# Minibinder mutations against a pentacotripeptide-repeat protein

The target was the pentacotripeptide-repeat region of a PRORP domain-containing protein from Pentapetalae.

Target sequence: MSAVKSVSSFRLASLLRCENDPSAAIKLFRNPDPEPTNPKKPFDYSLLCYDLIITKLGKSKMFDELDQVLLQLKTDTRIAPMEIIFCNVINFYGRGSLPSRALLLFDEMLQYRCEPTLKSVNSLLSALIKCGAFDKTREVLSSIE

Starting binder: MSEEMKYERRALIAFLKADGRAPELAEHIVKEMTDDEVEEAIEFAIRKDPRLYQRLLREARGE

The two are predicted to dock like this:
């Protein structure tokens, strides 16, 4: 072969899967190809890589890092994320007692190129109820009439 | 197309589900892969857990 191969997104997914320390996992995610064949070309993250890192950060309650990954996803126009990814993040926010972040993410889903359905509404309601955010719960319920 | 590729795609979907991906996400990810990407992902799956992957491949074949 006449060209040096770049680190693939599937190699990154494998590394992330094996990494049990979420602080180490986010460092891997942020520098996936330390010696790129073309240093000007951004790494082409896969949807699998996004789901792996989002899940690790959410389960570890590393919400500031999670929000940074979500901001990257928002601007990565190559990716049309599936609704289930946002449902999972909304649930993570709910378990972390962050009802305002859950509501904000729900309101921003279209900016990620993802149209919410009743699945996302139900996830949001569940997260808000878990947080005892009953005023916000009522607002969401009245808006879906 | 290749019968083996059909079974490999089914096995890879099952592997991603076992690794904690939602069923609809696992199916979507593999559906969007090229055959070359599937072969690459399988190489990493075998490296991670070769016994699990081979069992899932046998199940995908109906064996």

All structures and effects on binding described here came from computation, and none was measured in an experiment.

## 1. R21L

R21L made the starting design, the first reference, a much poorer predicted binder. From a binder loop, R21 had lain against target L48 and D51 and formed a salt bridge with D51. With leucine, the complex could not be modelled reliably. Leucine offers a greasy surface but no positive charge, so losing the partner for D51 was the likely problem.

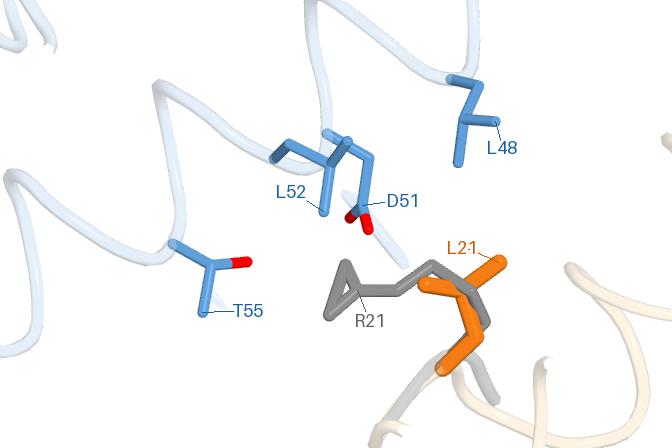
R21L beside target L48, D51, L52 and T55, with the old side chain in gray, the new one in orange and target residues in blue. Only one of the repeated predictions is pictured each time, with dashes for its possible hydrogen bonds; only those that persist from model to model count as bonds in the text.

## 2. R21M and F44Q

Together, R21M and F44Q were computed to be highly unfavorable, and no dependable binding arrangement emerged. Methionine approaches arginine's length but cannot pair with the charge of target D51. In binder helix 3, glutamine replaced a ring that had covered target F10, R11 and S14. Either loss could have been responsible.

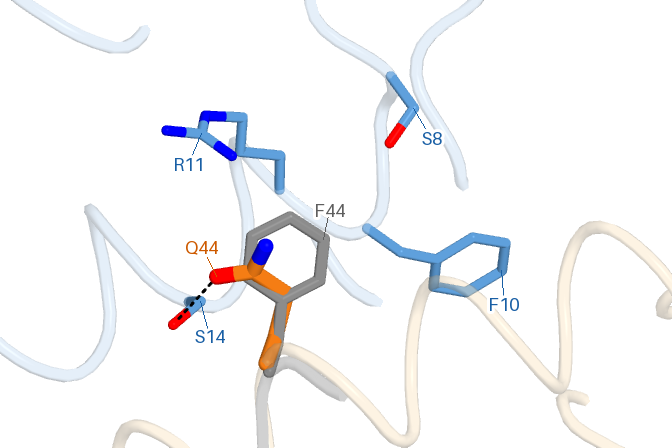
F44Q near target S8, F10, R11 and S14.

## 3. E24Q and E37S

Predicted affinity fell sharply with E24Q and E37S. E24, in binder helix 2, had rested on target M82 and I84 while forming a salt bridge with target K119, and E37, in helix 3, had touched target F10. Glutamine removed the first charge, and serine both neutralized and shortened the second side chain. The binder's placement became too uncertain to say which mattered more.

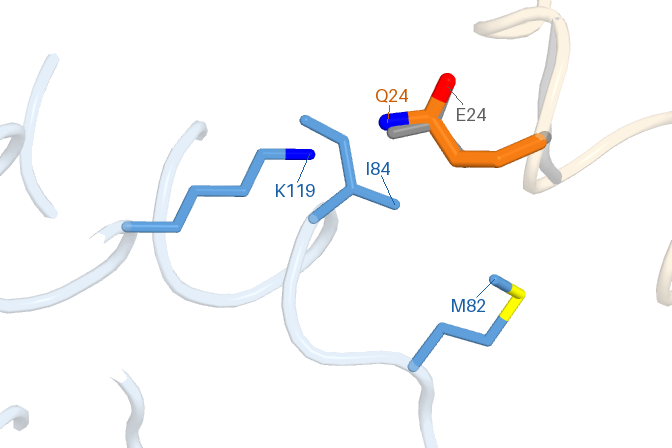
E24Q with target M82, I84 and K119.

## 4. A22G and E40Q

The combination of A22G and E40Q was predicted to impair binding severely, leaving no trustworthy model of the complex. The binder's loop residue A22 had met target I84, and glycine would remove that methyl group while loosening the backbone. Binder E40 had hydrogen-bonded to target S8 and leaned on F10. Glutamine could in principle do both, but its effect was not separated from the glycine's.

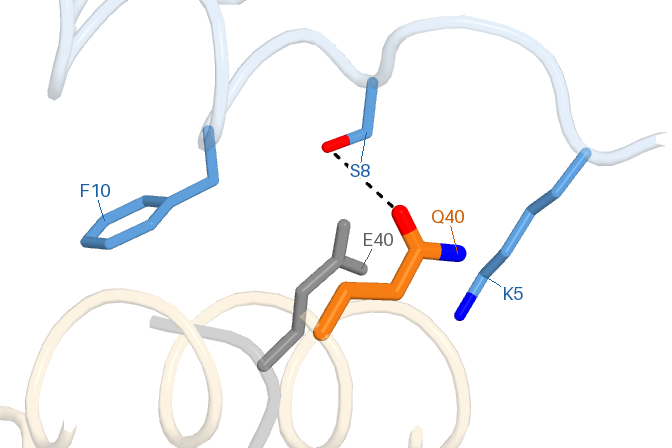
E40Q alongside target K5, S8 and F10.

## 5. L25I

With L25I alone, predicted affinity was far lower. L25, in binder helix 2, had nestled among target L47, D51, M82 and I85, whereas the isoleucine version found no convincing position on the target. The two side chains have the same size and similar hydrophobicity, but isoleucine branches closer to the backbone. This mostly nonpolar pocket therefore seemed sensitive to shape.

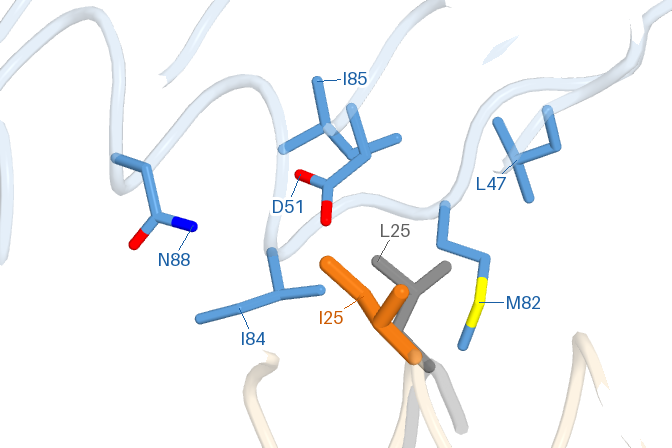
L25I among target L47, D51, M82, I84, I85 and N88.

## 6. A41E

A41E produced a much better predicted binder and became the reference. The alanine in binder helix 3 had simply touched target F10, while the longer, acidic glutamate formed a salt bridge with target R17.

Its neighbors adjusted too. Binder F44 moved from target F10 and R11 onto R17 and C18, binder K48 gained a hydrogen bond to the R17 backbone, and binder D19 gave up its own salt bridge with R17. The gain plausibly came from giving that arginine a well-placed partner on helix 3.

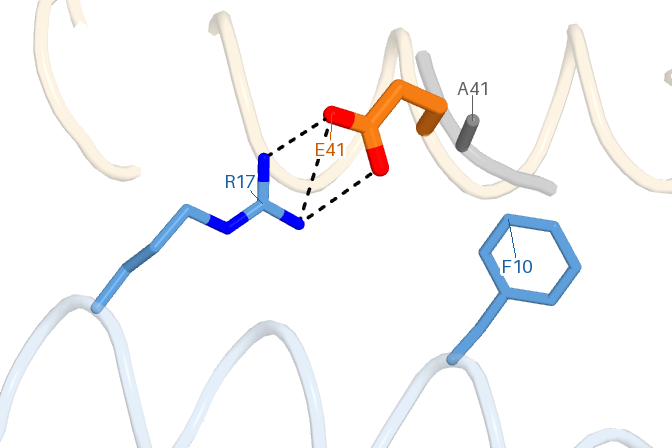
A41E with target F10 and R17.

## 7. F44M

Predicted affinity decreased steeply with F44M. The binder's phenylalanine had spanned target S14, R17 and C18, but methionine reached only S14. Binder K48 lost its hydrogen bond to the R17 backbone, and the distant salt bridge between binder E24 and target K119 also disappeared.

Binder D19 regained its bridge to R17 and binder E41 settled on target F10, without making up the difference. Methionine apparently surrendered the ring's coverage and supplied no useful new interaction.

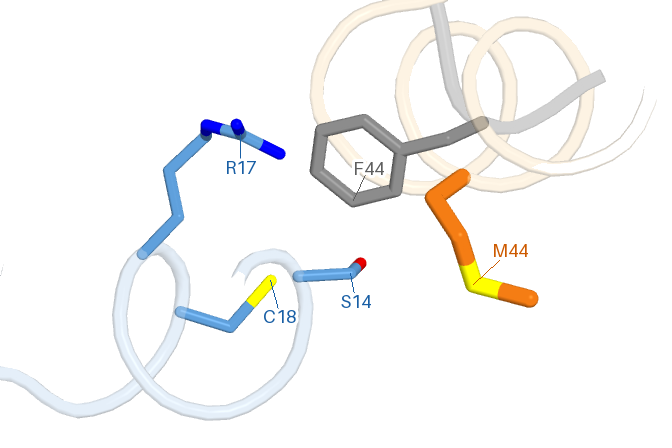
F44M facing target S14, R17 and C18.

## 8. R21Q and H28Q

Pairing R21Q with H28Q was computed to be strongly unfavorable, and the binding geometry was left unresolved. Glutamine at binder position 21 could hydrogen-bond but could not form a salt bridge with target D51, which fitted the earlier results for neutral residues there. Binder H28, in helix 2, had lain against M82 in a target loop, so its replacement may have contributed as well.

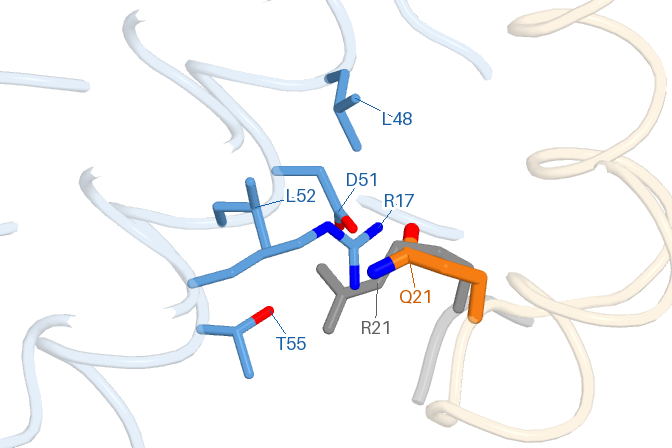
R21Q near target R17, L48, D51, L52 and T55.

## 9. E37R and F44N

The candidate carrying E37R and F44N was a far poorer predicted binder. Binder R37 still touched target F10, as the glutamate had, but N44 only grazed F10, S14 and R17 where the ring had made solid contact with S14, R17 and C18. The K48 hydrogen bond to the target backbone went, while binder D19 paired with target R17 and E41 met F10. Reduced packing, the charge reversal or both could have caused the drop.

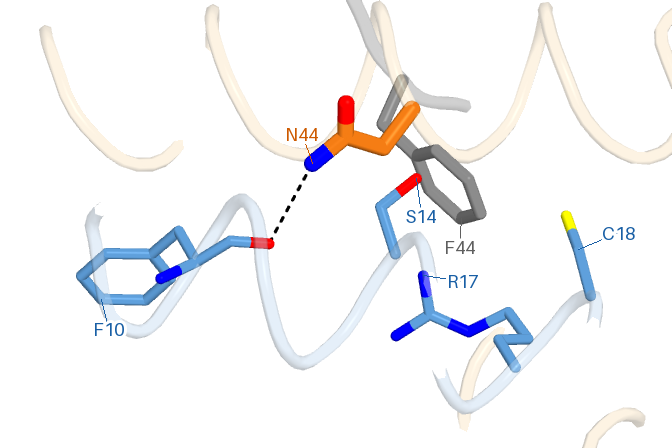
F44N beside target F10, S14, R17 and C18.

## 10. E32S

E32S left predicted affinity essentially unchanged, and the reference stayed as it was. Neither glutamate nor serine at this position in binder helix 2 made a lasting contact with the target, so there was little interaction to gain or lose.

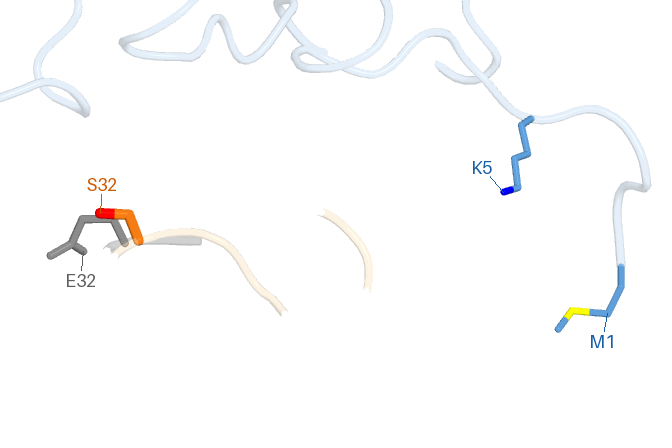
E32S with target M1 and K5.

## 11. F44N and R47K

F44N together with R47K was predicted to improve binding, and both were carried into the new reference. This time binder N44 hydrogen-bonded to the backbone of target F10 while resting on S14. Binder R47 had only brushed S14, and K47 had no persistent contact. Binder F15 and D19 engaged target R17, the latter through a salt bridge, and E41 touched F10, although K48 lost its backbone hydrogen bond.

Candidate 9 had contained the same asparagine without its bond to F10. A small polar residue thus seemed able to replace the ring when suitably positioned, but neither mutation could be credited alone.

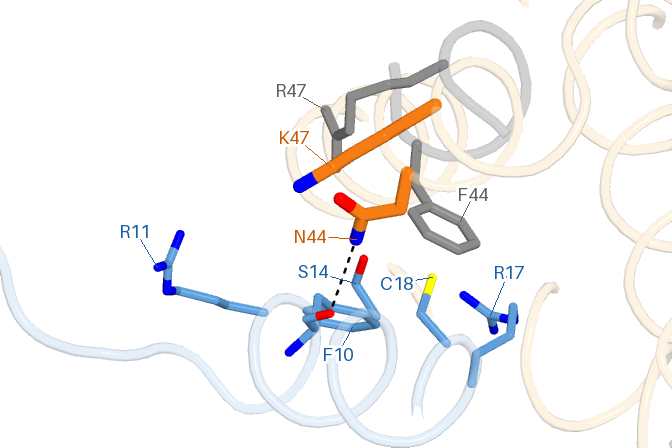
F44N and R47K near target F10, R11, S14, R17 and C18.

## 12. E37D and N44S

Predicted affinity was lower with E37D and N44S. The shorter acid at binder position 37 kept its contact with target F10. Serine at 44 exchanged the bond to the F10 backbone for hydrogen bonds to target S14 and R17, and binder K48 recovered its bond to the R17 backbone. Extra hydrogen bonds did not ensure a gain, and the contacts did not clearly explain the decline.

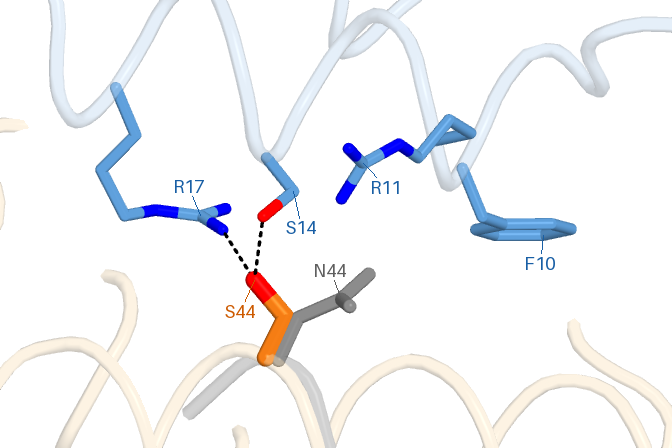
N44S with target F10, R11, S14 and R17.

## 13. E41R

E41R was computed to be very unfavorable, and no credible docked structure was obtained. Binder E41 had touched target F10 and formed a salt bridge with R17. Arginine would bring a bulky positive group toward another arginine. With glutamate predicted to be well ahead of both alanine and arginine, this position appeared to favor a negative charge.

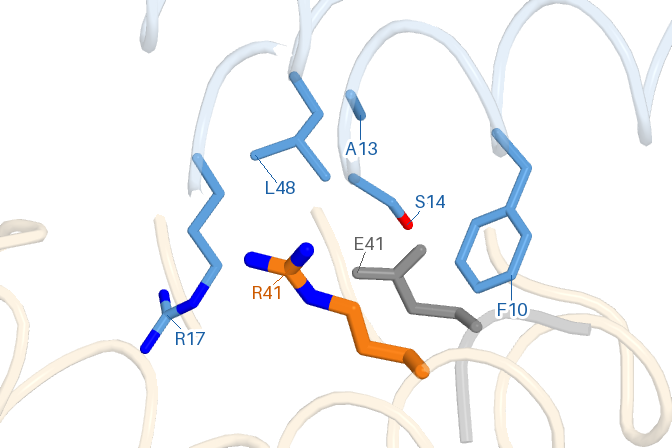
E41R near target F10, A13, S14, R17 and L48.

## 14. H28R and K48R

Introducing H28R and K48R greatly decreased predicted affinity. Binder R28 kept the contact with target M82 and added a hydrogen bond to the backbone of target A80. Binder R48 lay against target R17, as the lysine had, and bonded to its backbone, but also brought like charges close together.

Meanwhile, binder F15 left R17 and binder E24 lost its bridge to target K119. Repulsion and these losses may have outweighed the new bonds.

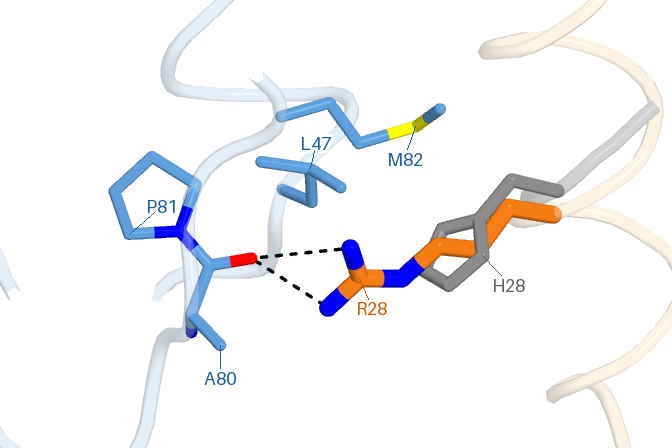
H28R beside target L47, A80, P81 and M82.

## 15. E24V and H28Y

A much poorer predicted binder resulted from E24V with H28Y. Binder V24 still covered target M82 and I84 but could not form a salt bridge with K119. Binder Y28 kept M82 and also reached target L47, while binder L25 lost target I85 and F15 lost R17. The added nonpolar contact apparently did not compensate for the missing charge pair and disturbed packing, though the mutations were not tested separately.

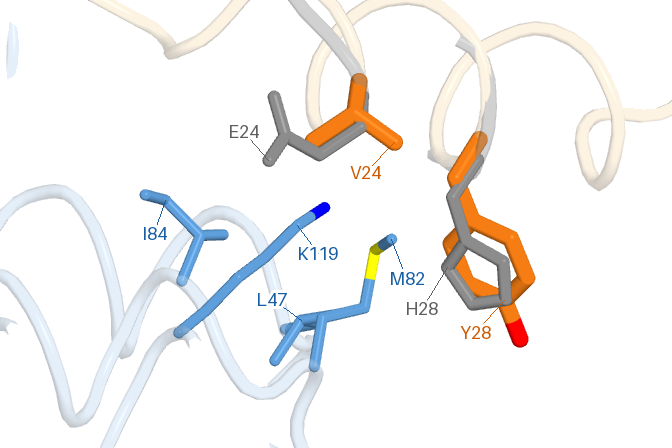
E24V and H28Y with target L47, M82, I84 and K119.

## 16. E40K

Predicted affinity increased with E40K, which joined the reference. Lysine in binder helix 3 kept the contact with target F10 but dropped the glutamate's hydrogen bond to S8. Binder F15 also came away from target R17, and binder M33 from F10.

The contacts did not explain the improvement. Lysine's long hydrocarbon stem may have suited the F10 ring, and the S8 bond was evidently dispensable in this background.

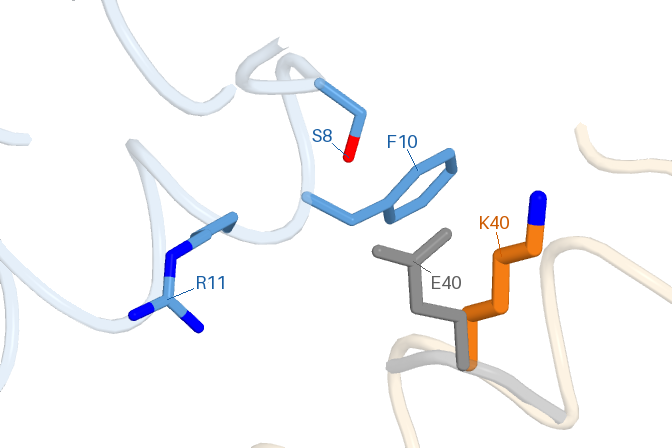
E40K next to target S8, F10 and R11.

## 17. D19N and L25F

D19N combined with L25F was predicted to impair binding heavily, and the binder could not be placed with any certainty. Asparagine removed the charge with which D19, in binder helix 1, had paired with target R17. Phenylalanine put a large ring where binder L25 had fitted among target L47, D51, M82 and I85. Crowding would agree with the shape sensitivity seen for L25I, but the lost charge could also have mattered.

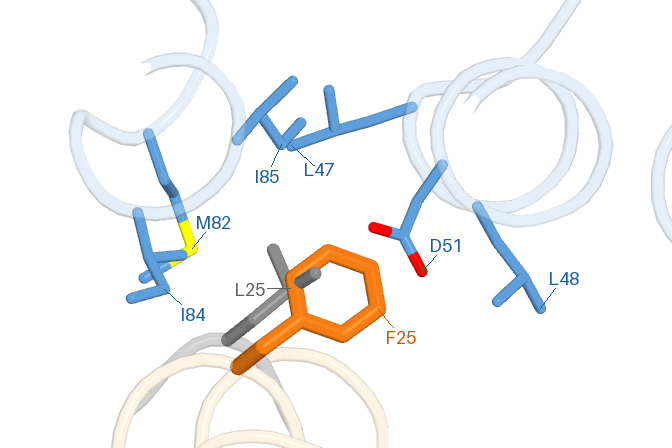
L25F among target L47, L48, D51, M82, I84 and I85.

## 18. E37R and K40Q

With E37R and K40Q, predicted affinity was far lower, so the reference was retained. Binder Q40 still lay against target F10, but R37 only skimmed S9 and F10 where the glutamate had sat firmly on F10. Both candidates containing E37R had fared badly, as had both containing Q40. Each had always come with another mutation, so the blame remained uncertain.

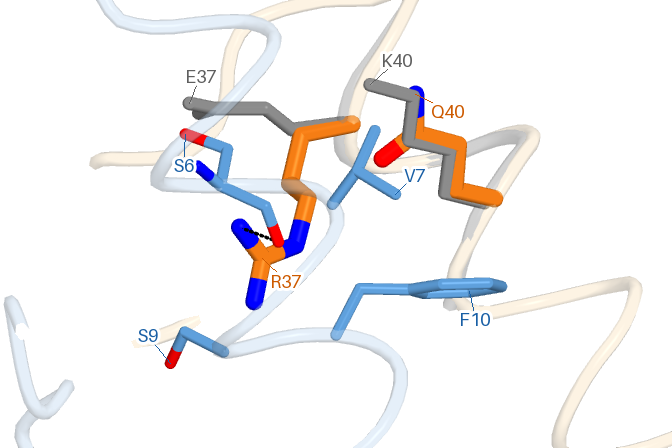
E37R and K40Q near target S6, V7, S9 and F10.

## The best design and what the target favors

Candidate 16 was the best design, carrying E40K, A41E, F44N and R47K, all in binder helix 3. It was a much better predicted binder than the start, with a confidently modelled interface.

Final binder: MSEEMKYERRALIAFLKADGRAPELAEHIVKEMTDDEVEKEIENAIKKDPRLYQRLLREARGE

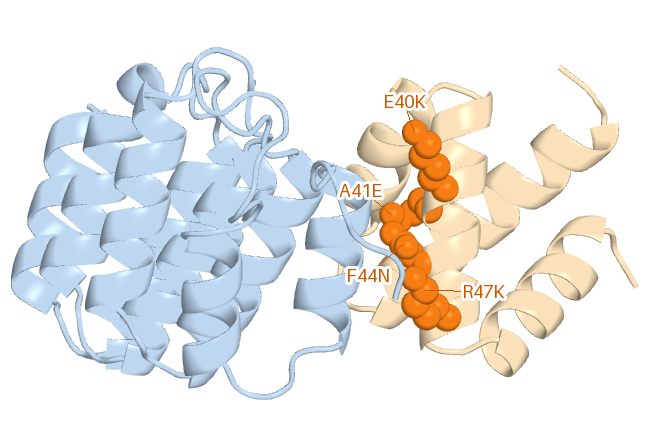
The whole final complex, with the target in pale blue, the binder in pale orange and side chains that differ from the start as orange spheres.

The predictions favored complementary charges at three target sites. Target D51 paired with binder R21, target K119 with binder E24, and target R17 with binder E41 and D19. Binder K48 also lay against R17 and bonded to its backbone in the final model. Single mutations gave the clearest support for arginine at 21 and glutamate at 41.

On the nonpolar patch, the models favored leucine at binder position 25, fitted among target L47, M82 and I85. Around it, binder A22 met target I84, H28 met M82 and I29 met L48. Near target F10, the preferred arrangement had binder E37, K40 and E41 against the ring, with N44 bonded to the backbone in a design that also carried K47.

The predictions argued against neutralizing binder positions 21 or 24, reshaping L25, putting methionine at 44, or placing arginine at 41 opposite target R17. Arginine at 37 or 48 was also suspect, although seen only in paired mutations. Overall, this target favored well-placed opposite charges and closely fitting side chains over simply adding bulk or hydrogen bonds.